# Nanobody edits against an NADPH-dependent FMN reductase-like domain

The target is an NADPH-dependent FMN reductase-like domain-containing protein from Methanomicrobiales.

Target sequence: MTRILAINGSPRKRGNTETVLDAFLRGAESAGAEISKITLVDIDHKNCRGCNACHKKGVCILTDDLTPIFEEVMSSDILVLASPIYSMTVTAEMKSFIDRGQFLWAQKFVTKTLSFSPEHLANHIGVYLGTSGQDILHIFDGAFPVVCAFFNDAGFSYTENVLFPGMDQHGGVKGWPESVAKAESEGRRIAGLLNSS

Starting nanobody, numbered sequentially along the chain: QVQLVESGGGLVQAGGSLRLSCAASGFTNGIITMAWYRQAPGKEREWVAAIIVAGSKTRYADSVKGRFTISRDNAKNTVYLQMNSLKPEDTAVYYCNVQRLQPWRPAENYWGQGTQVTVSA

The predicted pose of the binder on its target:
């Protein structure tokens, strides 16, 4: 059974991003996926402090709600990073989560106790689910390297974007029911990509 | 320059067979998946089959399982789709797709021009 973990970086409860994320997750569940969703503003977590303590044993010295969440990340087949565009990239909440992945980077490149085979990468999908208020050309470009860095650290191939630019011109997701339908169909499609033959 | 060239399409009777080929050129590294999609008139493009380059693991859509086989010639960087027991509902333009990882951006998707497959009743 395909396991999907979604990390919701939106600070707005039941806002545009969470609404299309929930539709995506409904679609994925209808395709037989096991769903888990973590909303970052609901958990107790600290920012990475840049201390490099993880360079010694590959373990972050901070202990908070993210510790078990990173275990769930590493046991998931599909990782969805969901964030609206705030100031041309992901939210502060999402960036704080991504920065805490530094211990995984240290495991890969400093202690050298973590590596991902090409077969592993082909079977672990990274999805960025993004929303923006304005429909500006390239509005998501600032988010791509940020989410890609985390996908690389955690062993997911960043192969899927599910993007909804221009929420403002639609009056939000309430005025754009096609976005909900699109999110649901993308969830169903993406969950299906890892089904065995 | 990156190119994908499909061939092998045509007209065939129901129950017949066709073999599609896709020659991929201009790729140096980073290919993770080679796949076939199809698009029937008035419908959205749908995934048909994929081969994961590492380990040569294959995957199929439910509608084609047991009838279609995807394979790859590593030496020629060519992917094939053997289509057996063809049905009229298999009528579509078939597209080759290659996914390639790139630094700091989503994987690129490259598409061929398509090859028509028509299955008569």

All structures and binding effects described here are computed predictions, not experimental measurements.

## Pro106→Ala

The first candidate carries Pro106→Ala in the binder's CDR3, and its predicted hold on the target is tighter. Proline packs against the target's Phe144, Tyr158 and Asn161. Alanine keeps only Tyr158, while elsewhere the binder's Lys57 gains a salt bridge to target Glu119. Removing the rigid ring may let the binder settle differently, which could matter more than the lost packing. This candidate becomes the current lead.

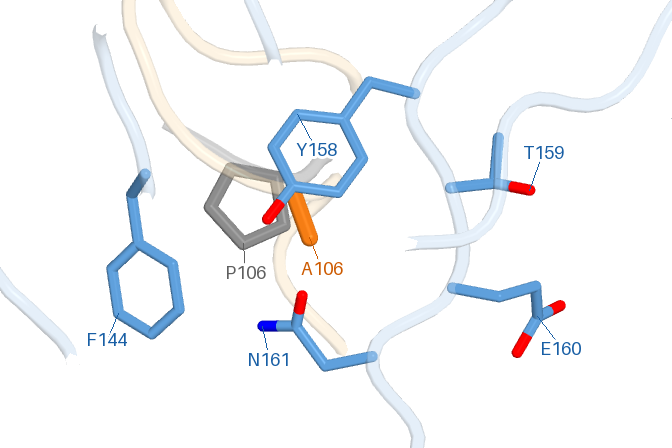
Pro106→Ala beside target Phe144, Tyr158 and Asn161, with the old side chain gray, the new one orange and target residues blue. Throughout, dashed lines are the polar contacts of just the one model drawn; the description keeps to bonds found in a majority of the models.

## Lys57→Gly

Predicted binding with Lys57→Gly worsens sharply. This CDR2 lysine supplies the salt bridge to Glu119, on a target helix. Glycine removes the side chain and makes the backbone more flexible. No reliable bound arrangement emerges, so the two effects cannot be separated.

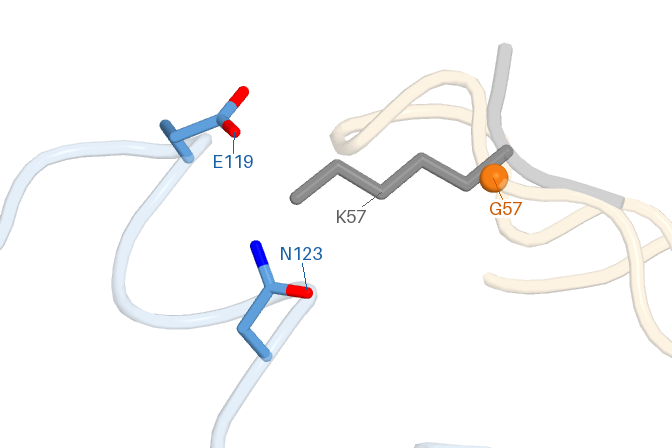
Lys57→Gly overlaid on the earlier pose, near target Glu119 and Asn123.

## Arg105→Tyr

Following Arg105→Tyr, the binder is expected to bind much less tightly. In the current lead, this CDR3 arginine rests against target Phe144. An aromatic partner might seem suitable, but the variant has no dependable pose. The site may prefer a flexible, positive side chain.

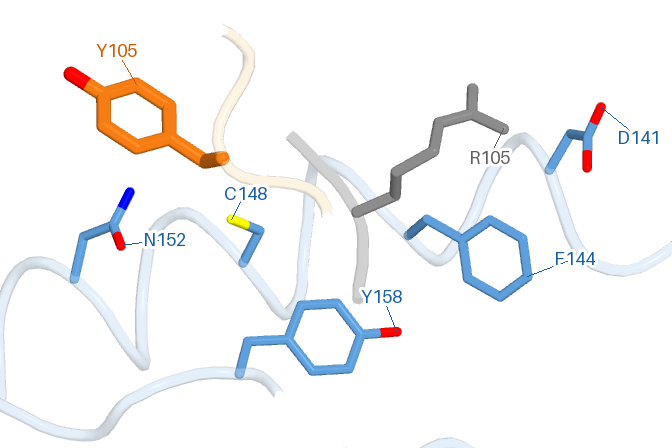
Arg105→Tyr overlaid on the earlier pose, near target Asp141 and Phe144.

## Arg59→Tyr

The edit Arg59→Tyr, in CDR2, makes the predicted hold far looser. Arginine packs against target Leu193 and hydrogen-bonds to its backbone. The tyrosine variant cannot be placed with confidence, perhaps because a stiff ring fits poorly against the end of this target helix.

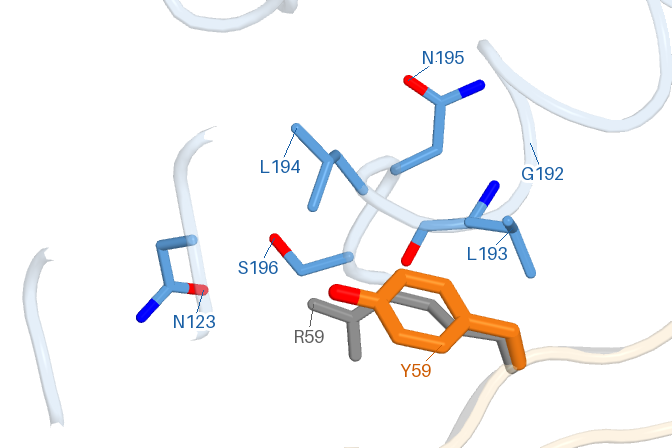
Arg59→Tyr overlaid on the earlier pose, near target Asn123 and Leu193.

## Ile32→Arg

Modelled binding with Ile32→Arg improves. The CDR1 isoleucine only grazes target Thr159. Arginine reaches farther, hydrogen-bonding to the backbone of target Leu121 and Ala122 and packing against Ala122, Ser157 and Thr159. Carbonyls at the end of a helix often lack partners, and a guanidinium group is well suited to supply them. The edit joins Ala106 in the current lead.

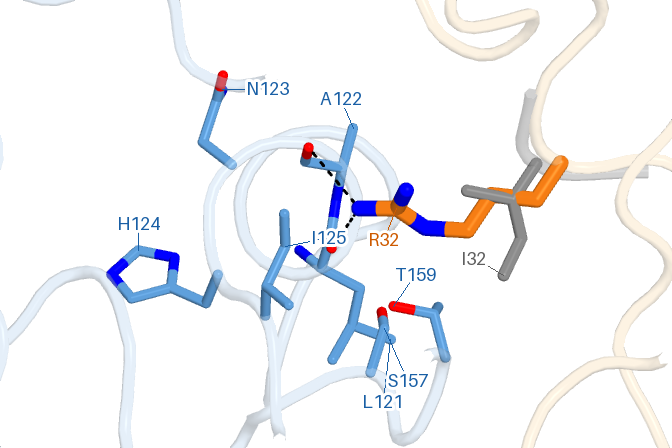
Ile32→Arg among target Leu121, Ala122, Ser157 and Thr159.

## Gln99→Lys

Following Gln99→Lys, the binder is predicted to bind less tightly. The CDR3 glutamine lies against target Thr159 and hydrogen-bonds to Glu160. Lysine forms a salt bridge with Glu160 but also brings its charge close to target Arg189, and repulsion plausibly outweighs the new pairing. Elsewhere, the binder's Thr58 gains a backbone hydrogen bond to target Ser197, and its Ala54 loses touch with target Pro118.

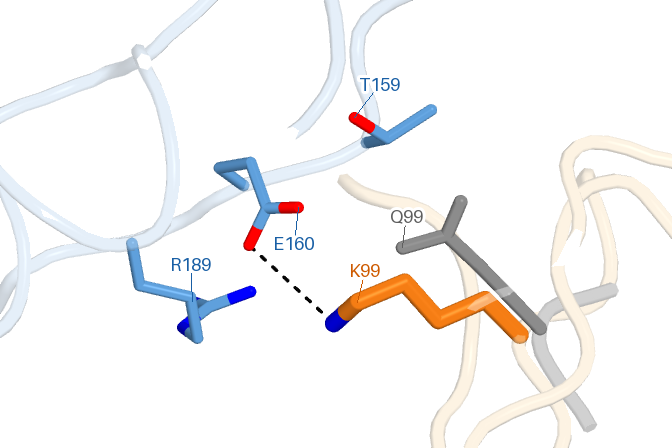
Gln99→Lys beside target Thr159, Glu160 and Arg189.

## Gln99→Arg

With Gln99→Arg, the computed hold is much looser. No trustworthy pose remains to compare with glutamine's contacts to target Thr159 and Glu160. Both positive replacements fare worse, suggesting that a neutral side chain better suits a spot flanked by opposite charges. Gln99 stays.

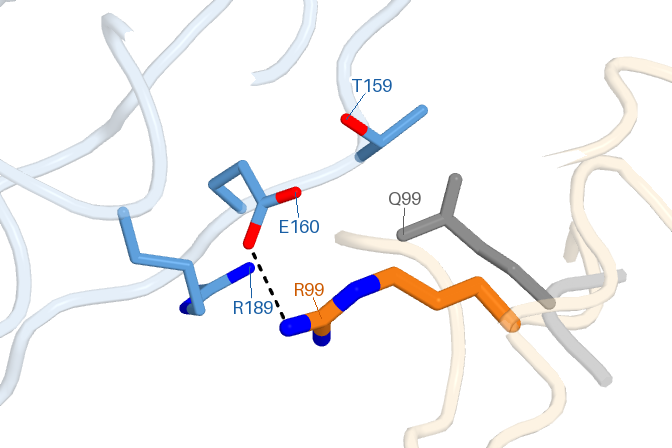
Gln99→Arg with target Thr159, Glu160 and Arg189.

## Trp104→Asn

Predicted binding with Trp104→Asn holds about level. The CDR3 tryptophan covers Pro145, Cys148 and Ala149 on a target helix, whereas asparagine touches only Pro145. The binder's Tyr60 gains packing on target Ser197, and its Arg32 loses packing on target Ala122. The large ring apparently contributes less than its size suggests, although the current lead retains it.

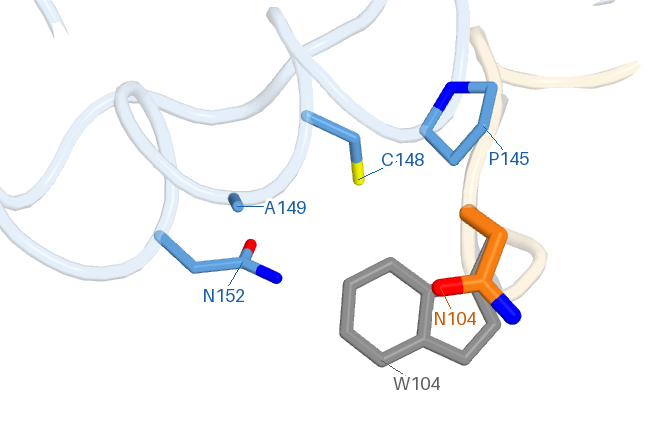
Trp104→Asn beside target Pro145, Cys148 and Ala149.

## Lys57→Gln

Following Lys57→Gln, the binder is expected to bind far less tightly. Glutamine is long and polar but cannot reproduce the salt bridge to target Glu119, and its placement is uncertain. Since glycine also fares badly, lysine's charge or reach probably matters in this lead.

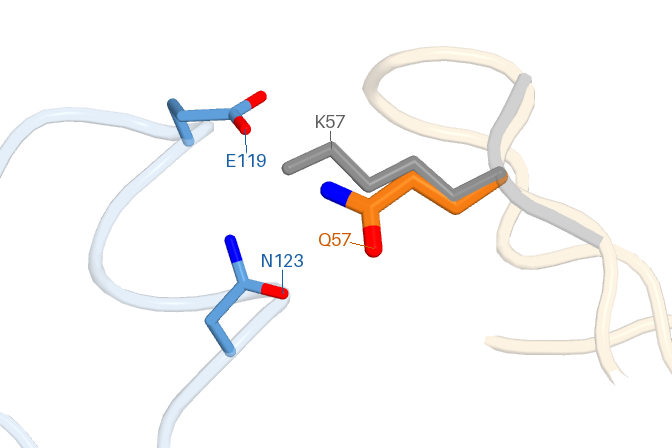
Lys57→Gln overlaid on the earlier pose, near target Glu119 and Asn123.

## Ala106→Ser

The edit Ala106→Ser loosens the predicted hold. Serine preserves the packing on target Tyr158 and adds a hydrogen bond to Asn161, while the binder's Gln99 gains one to the backbone of target Thr159. These gains do not explain the decline. One possibility is that the hydroxyl gives up better partners in water.

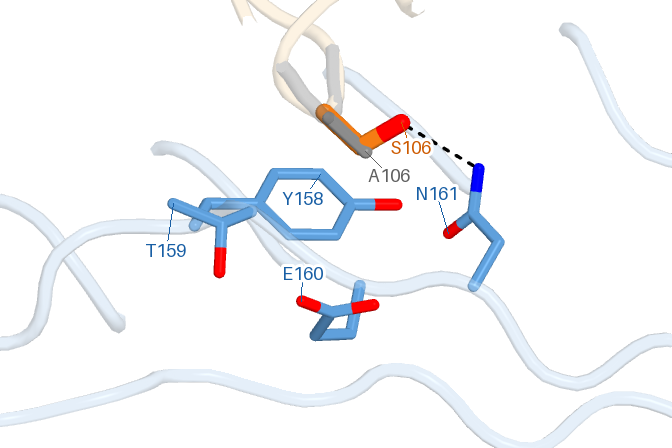
Ala106→Ser beside target Tyr158 and Asn161.

## Ala106→Val

Modelled binding with Ala106→Val worsens. Valine extends the contact from target Tyr158 to Thr159, Glu160 and Asn161, and the binder's Thr58 and Tyr60 pick up target Ser197. However, the binder loses Tyr37's packing on target Arg189 and Gln99's hydrogen bond to Glu160. The branched side chain may nudge its neighbors out of place. Alanine, smaller than proline, serine or valine, is retained.

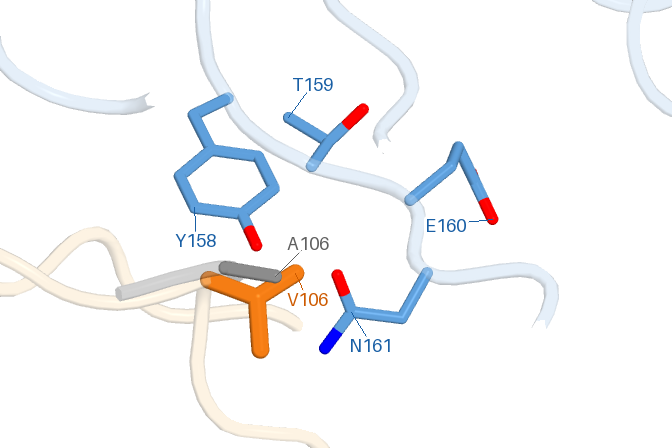
Ala106→Val along target Tyr158, Thr159, Glu160 and Asn161.

## Leu101→Tyr

Following Leu101→Tyr, the binder is predicted to bind much less tightly. This CDR3 leucine only brushes target Thr159, and the variant yields no convincing complex. So slight a contact does not account for the loss, which might instead reflect a change in loop shape.

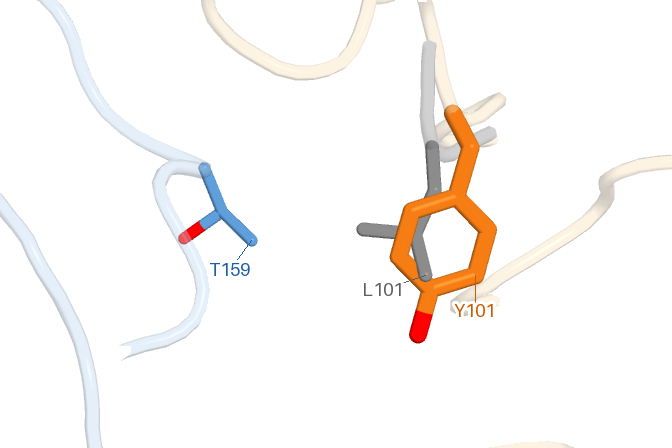
Leu101→Tyr near target Thr159.

## Ile52→Glu

With Ile52→Glu, the computed hold is far looser. The CDR2 isoleucine makes a nonpolar contact with target Ala122. The variant's pose is unresolved, but placing a carboxylate against a methyl group would probably cost hydration with little in return.

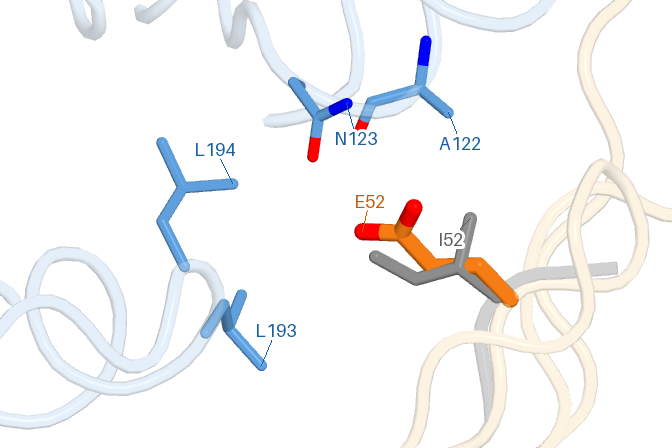
Ile52→Glu overlaid on the earlier pose, near target Ala122 and Leu194.

## Arg59→Tyr with Arg32 present

Predicted binding with Arg59→Tyr worsens sharply in this background too. Here arginine hydrogen-bonds to target Asn123 and packs against Leu193, Leu194 and Asn195. Tyrosine keeps all but the Asn195 contact. That modest difference hardly explains the drop, though the ring's rigid bulk may contribute.

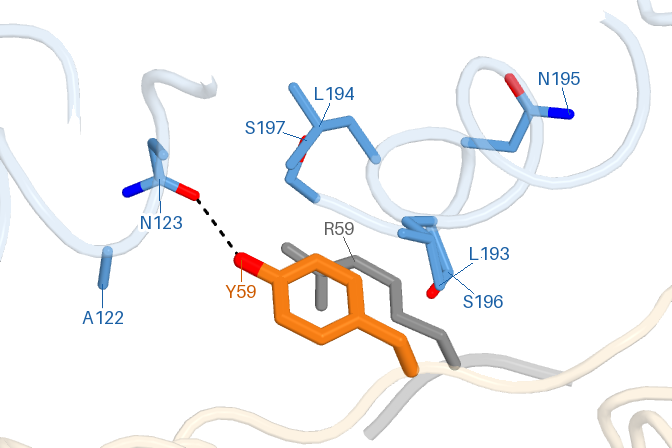
Arg59→Tyr beside target Asn123, Leu193, Leu194 and Asn195.

## Arg105→Tyr with Arg32 present

Following Arg105→Tyr, the binder is again expected to bind far less tightly. Arginine now both packs on target Phe144 and forms a salt bridge with Asp141, and tyrosine keeps only the packing. The lost charge may matter, but tyrosine also fared badly when that bridge was absent, so shape or flexibility could count as well.

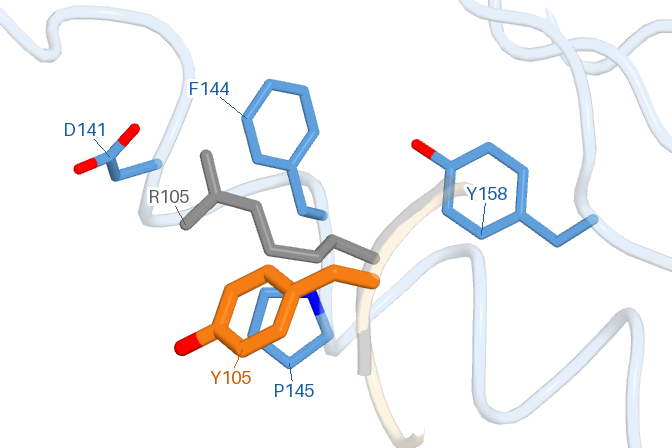
Arg105→Tyr beside target Asp141 and Phe144.

## Ala54→Ile

The edit Ala54→Ile, in CDR2, tightens the predicted hold. Alanine touches only target Pro118, while isoleucine spans both Pro118 and Ala122. These residues lie about one helical turn apart and offer a small nonpolar patch, which the larger side chain likely covers better. Ile54 is carried into the current lead.

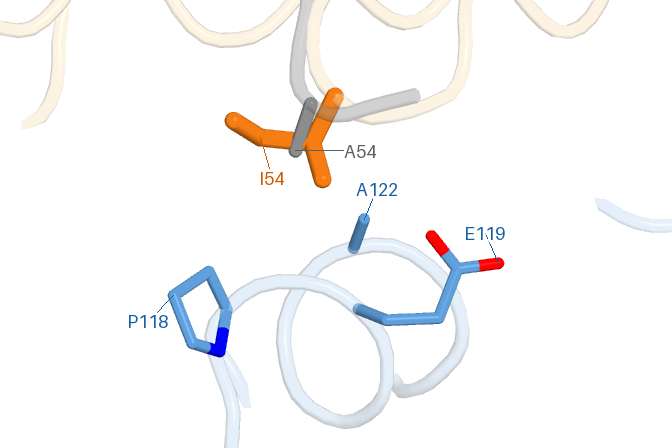
Ala54→Ile beside target Pro118, Glu119 and Ala122.

## Arg59→Ser

Modelled binding with Arg59→Ser improves greatly. Arginine packs on target Leu193, Leu194 and Asn195 and hydrogen-bonds to the backbone of Leu193 and Asn195. Serine keeps just the Leu193 packing. However, the binder's Lys57 now packs on target Leu194 and hydrogen-bonds to its backbone, and Tyr60 meets target Ser197. On the binder's CDR3, Arg105 loses its salt bridge to target Asp141, and Ala106 loses a contact with Glu160.

A small residue seems to let CDR2 settle against the target's C-terminal stretch, room that neither arginine nor tyrosine would leave. The edit is kept.

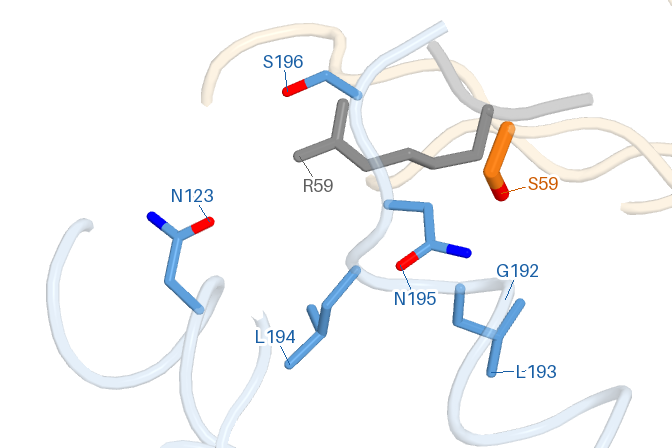
Arg59→Ser beside target Leu193, Leu194 and Asn195.

## What the target wants from a binder

The best design combines Ile32→Arg + Ala54→Ile + Arg59→Ser + Pro106→Ala. Its interface is modelled with confidence, and it is predicted to bind far better than the starting nanobody.

Final sequence: QVQLVESGGGLVQAGGSLRLSCAASGFTNGIRTMAWYRQAPGKEREWVAAIIVIGSKTSYADSVKGRFTISRDNAKNTVYLQMNSLKPEDTAVYYCNVQRLQPWRAAENYWGQGTQVTVSA

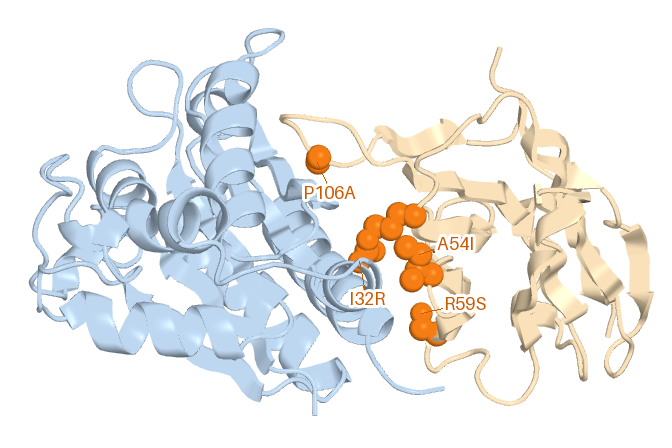
The final complex, with the target pale blue, the binder pale orange and the side chains that differ from the start as orange spheres.

At the target helix bearing Pro118 and Ala122, the predictions favor nonpolar cover from binder positions 52 and 54, plus a long hydrogen-bond donor at 32 that reaches the backbone. Near target Leu193 and Leu194, they favor a small side chain at 59 and lysine at 57, although that lysine's bridge to Glu119 is absent from the final model. The framework's Tyr37 and Trp47, untested here, also rest against the C-terminal helix.

Along target Tyr158 to Glu160, the predictions favor neutral glutamine at binder position 99 and alanine at 106, next to Ala107's backbone hydrogen bond with Tyr158. Arginine is preferred to tyrosine at 105, against target Phe144, while 104 tolerates the much smaller asparagine.

The edits to avoid are positive charge at 99, glutamate at 52, glycine or glutamine at 57, serine or valine at 106, and tyrosine at 59, 101 or 105. Extra contacts alone are a poor guide on this surface, where a smaller side chain can improve predicted binding, apparently by letting its neighbors fit.